An acidic protein surface poses a chemical problem: its carboxylates are comfortable in water, and a binder that covers them must compensate for the water it displaces. The site on this target, a GYD domain-containing protein from Alphaproteobacteria, spreads such groups across a helix, a strand and a loop, with a few hydrophobic side chains among them. The binder is an antibody Fv.

Target: MIVRFRYGSTNLNRLFELEDNIEAAIKAAHAGEFDGDEIATDGSDGFLYMFGPSADRLFEVVIPVLKTVDFMRGAEVTRKYGPMGKEVQETTTVLPDK

Starting design: VH: QVQLQQSGGGSVKPGGSLKLSCSASGFSISDYIMSWVRQTPEKRLEWVASMDLQGDEDYPDTVKGRFTISRDTVKNIVYLQMSSLRSEDTAMYYCVRLEGYVMYWGQGTTVTVSS VL: DVLLTQTPLSLPVSLGEQASISCRSSQSVTRRKTNKYVEWYLQKPGQSPKLLIYKASNRESGVPDRFSGSGSGTDFTLKISRVEAEDLGIYYCFQTLQVPRTFGGGTKLEIK

Predicted structure:
Amino acid sequence: MIVRFRYGSTNLNRLFELEDNIEAAIKAAHAGEFDGDEIATDGSDGFLYMFGPSADRLFEVVIPVLKTVDFMRGAEVTRKYGPMGKEVQETTTVLPDK
Amino acid sequence: QVQLQQSGGGSVKPGGSLKLSCSASGFSISDYIMSWVRQTPEKRLEWVASMDLQGDEDYPDTVKGRFTISRDTVKNIVYLQMSSLRSEDTAMYYCVRLEGYVMYWGQGTTVTVSS
Amino acid sequence: DVLLTQTPLSLPVSLGEQASISCRSSQSVTRRKTNKYVEWYLQKPGQSPKLLIYKASNRESGVPDRFSGSGSGTDFTLKISRVEAEDLGIYYCFQTLQVPRTFGGGTKLEIK
């Protein structure tokens, strides 16, 4: 599962706090593993990476955590179904602005 | 075409003040993180002010309370107000636009603080 | 604040030689072993600094493959496998983990 978002700041503290909360939630639910971020120097384009045996289970666990912060409004959450690699089925959900 | 035109530098005595200007063209400054970076005579680079898209300001301890970044989004100008200047503030000051992993630098403005 | 210490301060080389530049941080700039918040810049004479490497080891578009970055935690290295005349200038490491963002003190690459 991949989360694409716009952060808009050079101060990564709020992003890192969110990541720690996501990782804790995934671990507590035994839903998989959080695999970190990719964030542009200006914070304009960011990605969070995670994986597990069920993309839908990851989604259920992680979405409530994403909704705790304002910078995830309008974020694109892509669930990928199948083994690592290209050409797997995927579904993208856009988080609400409010 | 992206351009950053700087002005407002010069020589001042310790304790003095200067206001640097950075006039932007080819883009709106409200759409980008704008920053000020200085390069000392020893060629050290220091990040001295940044303003994010929400208008939140950030400064290192070496200048906090003495330097203020501001902007005029109508005139498309970024400012650096410098006060209580010290000899250690002597540097070339650059206005910088961040876009992704890339920095766009102005031409630089010299500030000299000496007795 | 994260202090970045570069060594050496000056690096004289002959064209075609390998060059190696070290950057050490006062605290780890790596998260989860793989997320590395280090960039490398080259400032050529009379120019502004230009990005070479982001995330410690990723080359920016248009950067030759003779440039490579490596390291983790507090210790990072930039290597140039065969120095060319266009590579001369001052190299800076830069950390993006926390504000204020900080540069290393610089390493001048110059002809022996």

Nothing here comes from a binding experiment; every structure and outcome is computed. Numbering runs sequentially along each chain, without an antibody scheme. Binder residues are labelled heavy or light, and unlabelled residues belong to the target. Each mutant is built on, and compared with, the best design so far.

## Mutant 1: light 37, 39 and 97

Together, light Y37W, E39S and L97F are predicted to be severely damaging. Beforehand, light Y37 lies against target L12 and F16 and hydrogen-bonds to D37, light E39 hydrogen-bonds to T41, and light L97 touches F16. The mutant cannot be placed reliably on the target. Larger rings may crowd the region around F16, but no single mutation can be blamed.

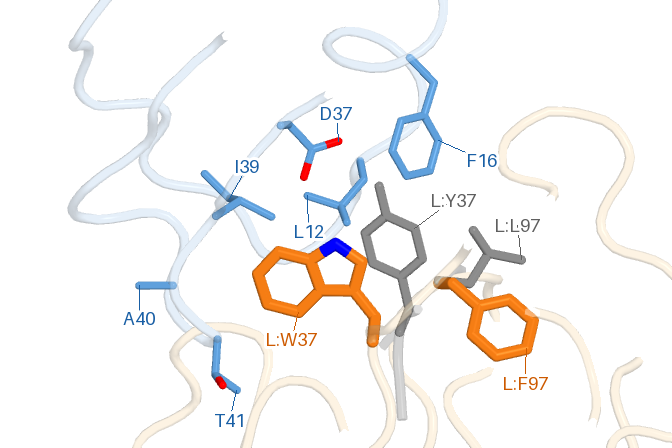
Light Y37W and L97F, overlaid on the earlier pose near target L12, F16 and D37, with old side chains gray, new ones orange and target residues blue. The close-ups each come from a single predicted structure, whose polar contacts are dashed; the text goes by what most predictions agree on, which may be fewer bonds.

## Mutant 2: light 31

Light R31H is expected to hurt. The arginine rests on target F16 and forms salt bridges with E19 and D20 on the helix. Histidine keeps the F16 contact but offers the acids only a hydrogen bond to E19. Being shorter and mostly uncharged, it is probably a poorer partner for them.

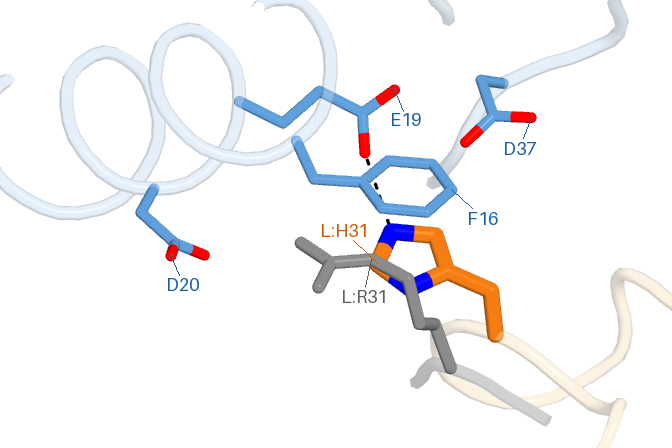
Light R31H beside target F16, E19 and D20.

## Mutant 3: light 35

Light N35S is predicted to be beneficial and is carried forward. Serine keeps the asparagine's hydrogen bond to the backbone of target D37, while its packing shifts from G36 to D37. Nearby, light R32 and light T34 gain contacts with target D35, suggesting that a smaller side chain lets this CDR-L1 loop settle against the strand.

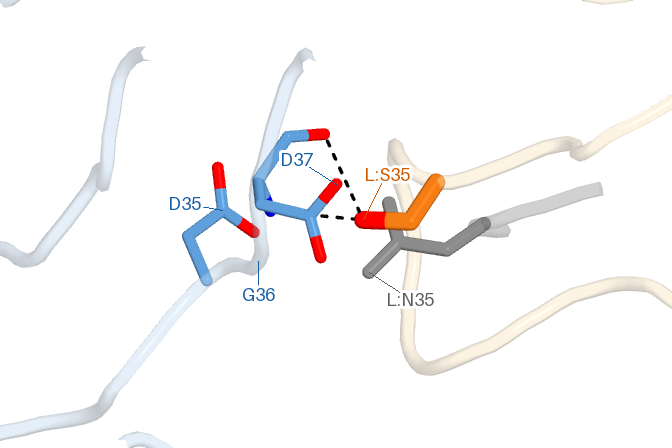
Light N35S beside target D35, G36 and D37.

## Mutant 4: heavy 98 and light 35

Heavy L98N with light S35T is far inferior by the score. Heavy N98 still touches target T41 and D42, as the leucine did, but light T35 loses the bond to D37 and only grazes the strand. Heavy G100 also loses its backbone pairing with D42. Either mutation could be responsible.

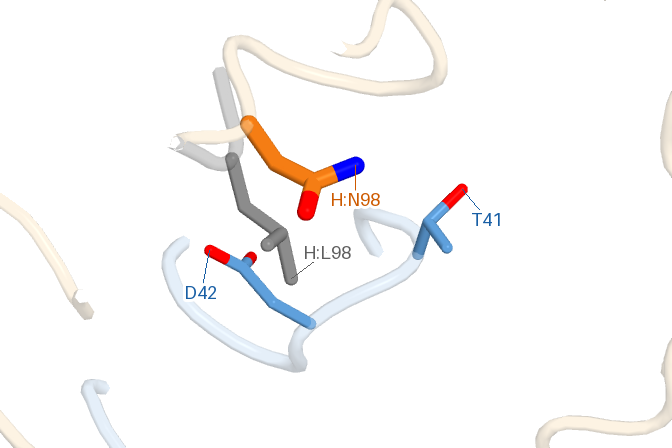
Heavy L98N near target T41 and D42, with the old binder overlaid on the new pose.

## Mutant 5: light 31

Light R31L is predicted to diminish binding sharply. Leucine preserves the contact with target F16 but gives up the salt bridges to E19 and D20. Unlike histidine, it has no polar group to offer them, so covering the aromatic ring appears to be only part of this position's job.

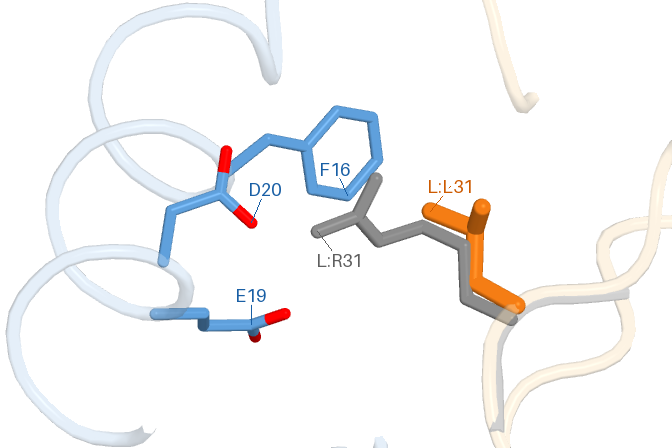
Light R31L beside target F16, E19 and D20.

## Mutant 6: heavy 52

Heavy D52H is predicted to be strongly deleterious. The aspartate, in CDR-H2, touches and hydrogen-bonds to target S9; with histidine, no dependable complex emerges. The ring's bulk or the change in charge could matter as much as the missing bond.

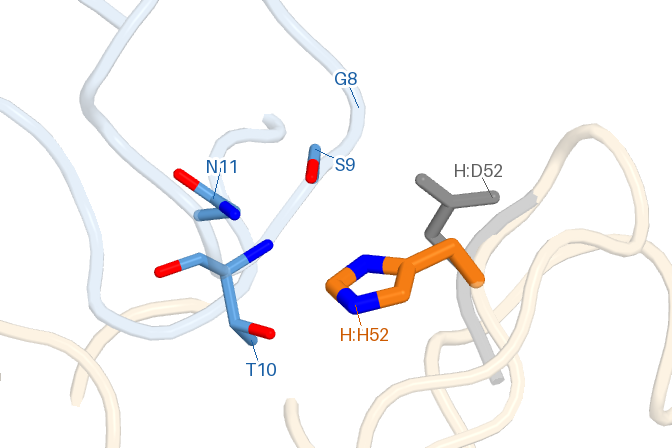
Heavy D52H, overlaid on the earlier pose near target G8, S9, T10 and N11.

## Mutant 7: heavy 101 and light 32

Combining heavy Y101M and light R32Y is expected to hurt badly. Heavy Y101 lies against target I39 and A40 and bonds to the I39 backbone, while light R32 forms salt bridges with E19, D20 and E23. The mutant's placement is uncertain. Losing the tyrosine's bond, the arginine's charge or both is a plausible cause.

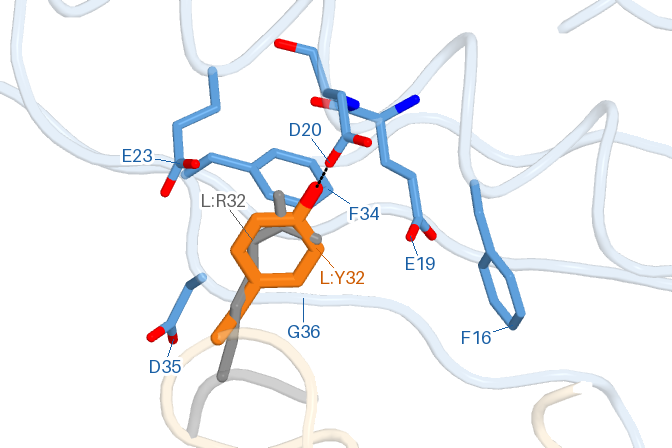
Light R32Y near target E19, D20, E23 and F34.

## Mutant 8: heavy 100

Heavy G100N is predicted to be neutral, and glycine stays. Either residue at this CDR-H3 position makes the same hydrogen bonds to target T41 and D42. These use the binder's backbone, which probably explains why the added side chain changes little.

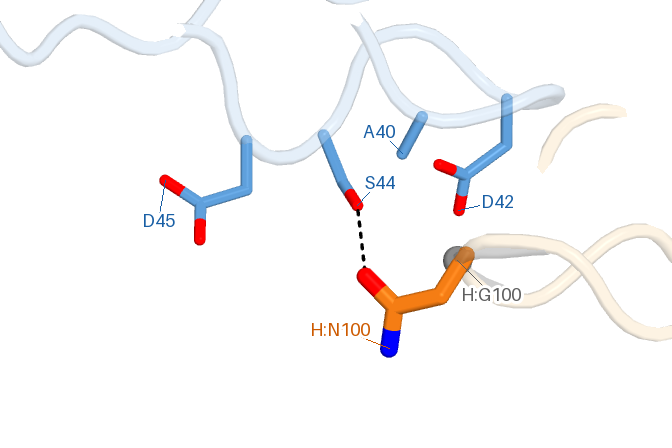
Heavy G100N near target A40, D42 and S44.

## Mutant 9: light 37

Light Y37E is predicted to be highly damaging. Tyrosine spans target L12, F16 and I39 and hydrogen-bonds to D37, whereas the mutant finds no convincing position. Glutamate likely fits poorly because it removes the ring from a hydrophobic patch and brings negative charge toward an aspartate.

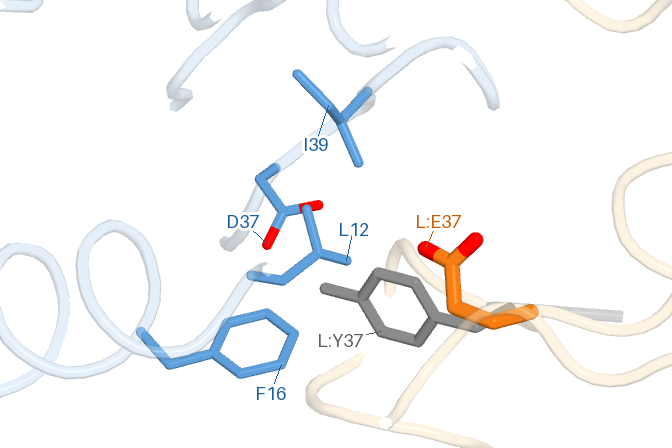
Light Y37E among target L12, F16, D37 and I39.

## Mutant 10: light 35, 37 and 99

The mutant with light S35L, Y37W and V99I is much inferior by the score. Light S35 and light Y37 both hydrogen-bond to target D37 beforehand, and light V99 touches N11. Every replacement is larger, so crowding is possible, but there is no trustworthy model of the new contacts.

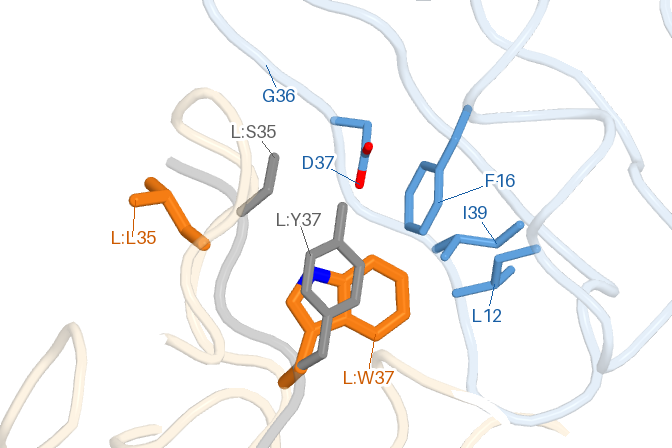
Light Y37W and S35L near target L12, F16, G36 and D37.

## Mutant 11: light 99 and 101

Light V99L with light R101W is predicted to boost binding, and both CDR-L3 mutations are kept. Leucine touches target N11, as valine did. Tryptophan gives up the arginine's hydrogen bonds to the T10 and T41 backbones and lies against both threonines. Broader nonpolar contact may outweigh those bonds, though neither mutation is tested alone. Heavy D52 also loses contact with S9, so that bond seems dispensable.

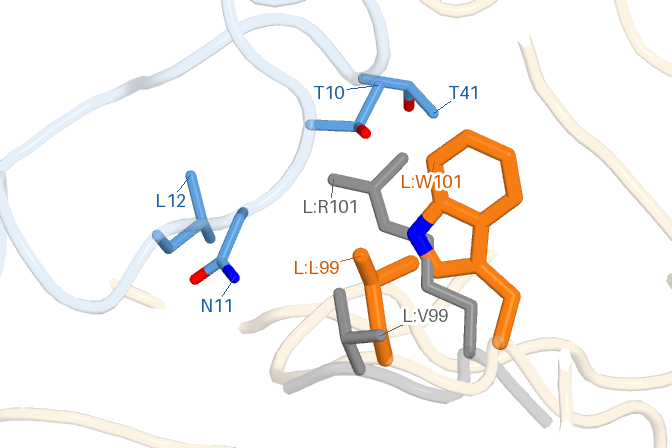
Light R101W and V99L beside target T10, N11 and T41.

## Mutant 12: light 35

On its own, light S35T is predicted to be very deleterious. Threonine retains the serine's bond to the target D37 backbone and adds packing there, so the contacts do not explain the result. Its branching methyl group might strain the loop. This mutation may also have contributed to the outcome of mutant 4.

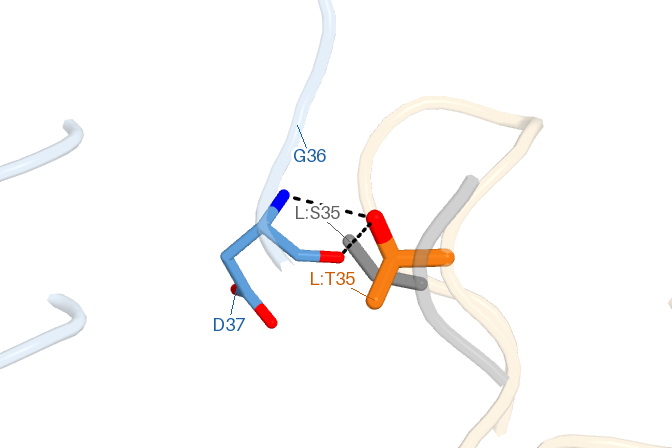
Light S35T beside target G36 and D37.

## Mutant 13: heavy 33, light 32 and 33

Heavy I33V, light R32K and light K33H are jointly predicted to be advantageous, and all are carried forward. Heavy V33 keeps the contacts with target T10 and D42. Light K32 loses the salt bridge to E19 but holds those to D20 and E23.

Where light K33 only brushed target D35, light H33 rests on it and pairs with it backbone to backbone, as light T34 now does too. Heavy Q54 gains a bond to the G8 backbone. Closer pairing with the strand may explain the gain, but the credit belongs to the set.

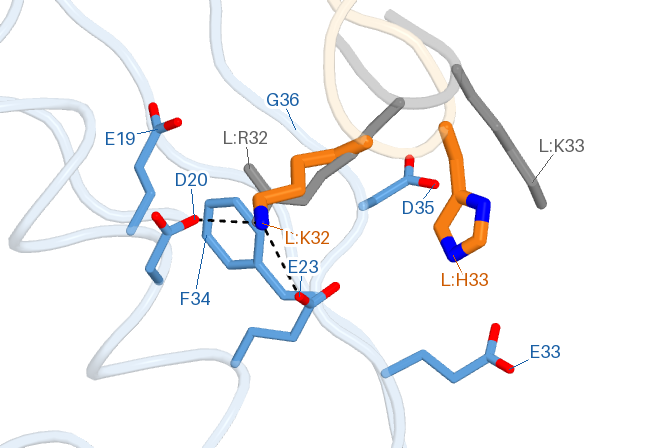
Light R32K and K33H near target E19, D20, E23, F34 and D35.

## Mutant 14: light 35, 55 and 96

Light S35N, K55Y and T96V together are predicted to diminish binding greatly. Light N35 bonds to target D37 but lacks the serine's bond to its backbone. Light Y55 trades a salt bridge with E38 for a bond to the I39 backbone, and light V96 still touches T41. Light H33 also loses its hold on D35. Lost charge pairing and a disturbed loop are both candidate causes.

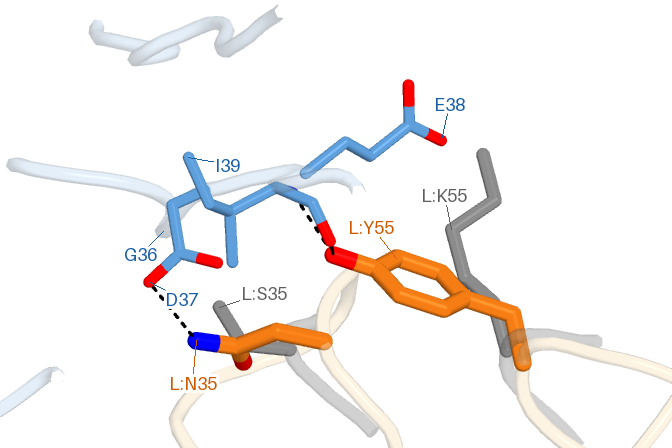
Light S35N and K55Y beside target D37, E38 and I39.

## Mutant 15: heavy 54 and light 29

Heavy Q54N with light V29L is predicted to be tolerated, scoring about the same, and neither is kept. The shorter heavy N54 loses the hydrogen bond to the target G8 backbone, while light 29 has no consistent target contact in either form. The G8 bond therefore seems to contribute little.

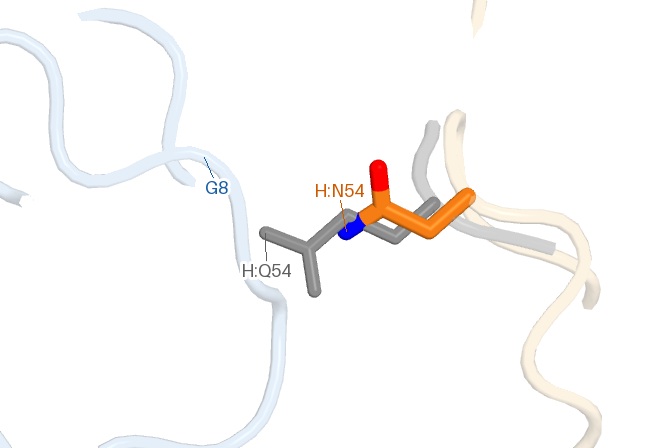
Heavy Q54N beside target G8.

## Mutant 16: light 31 and 34

Light R31I plus light T34Y is inferior by the score. Isoleucine still touches target F16 but loses the bond to its backbone and the salt bridges to E19 and D20. Light Y34 keeps the backbone pairing with D35 and adds packing on D35 and Y49. Those additions may soften the loss of charge, since the setback is smaller than with light R31L, although the parent designs differ.

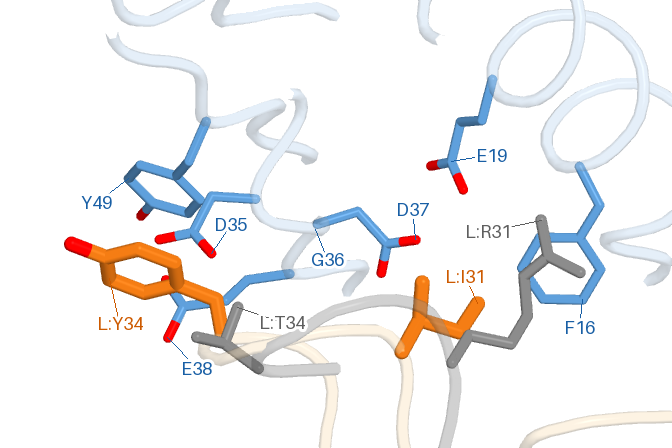
Light T34Y and R31I near target F16, E19, D35 and Y49.

## What this target wants

The best design overall is mutant 13, far superior to the start by the score and with a confidently modelled interface. It carries heavy I33V and light R32K, K33H, N35S, V99L and R101W.

Final design: VH: QVQLQQSGGGSVKPGGSLKLSCSASGFSISDYVMSWVRQTPEKRLEWVASMDLQGDEDYPDTVKGRFTISRDTVKNIVYLQMSSLRSEDTAMYYCVRLEGYVMYWGQGTTVTVSS VL: DVLLTQTPLSLPVSLGEQASISCRSSQSVTRKHTSKYVEWYLQKPGQSPKLLIYKASNRESGVPDRFSGSGSGTDFTLKISRVEAEDLGIYYCFQTLQLPWTFGGGTKLEIK

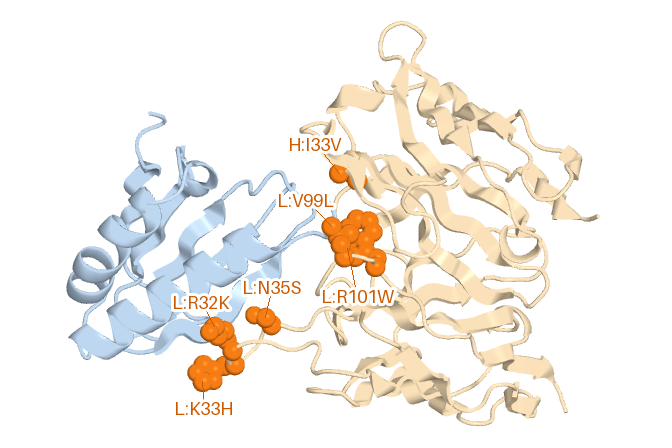
The final complex, with the target pale blue, the binder pale orange and side chains that differ from the start as orange spheres.

The predictions favor positive charge facing the target's acids: arginine at light 31 for E19 and D20, lysine or arginine at light 32 for D20 and E23, and probably lysine at light 55 for E38. Along the strand, they favor backbone pairing of light 33 and 34 with D35, and a small serine at light 35. Tyrosine at light 37 serves both the hydrophobic L12 and F16 patch and the polar D37.

Against the target's loops, the favored design has leucine at light 99 and tryptophan at light 101, with heavy Y101 on I39 and A40. Heavy 100 bonds to T41 and D42 through its backbone and accepts glycine or asparagine.

The predictions argue against uncharged residues at light 31, threonine at light 35, glutamate at light 37 and histidine at heavy 52. Tryptophan at light 37 is also suspect, though it appears only alongside other mutations.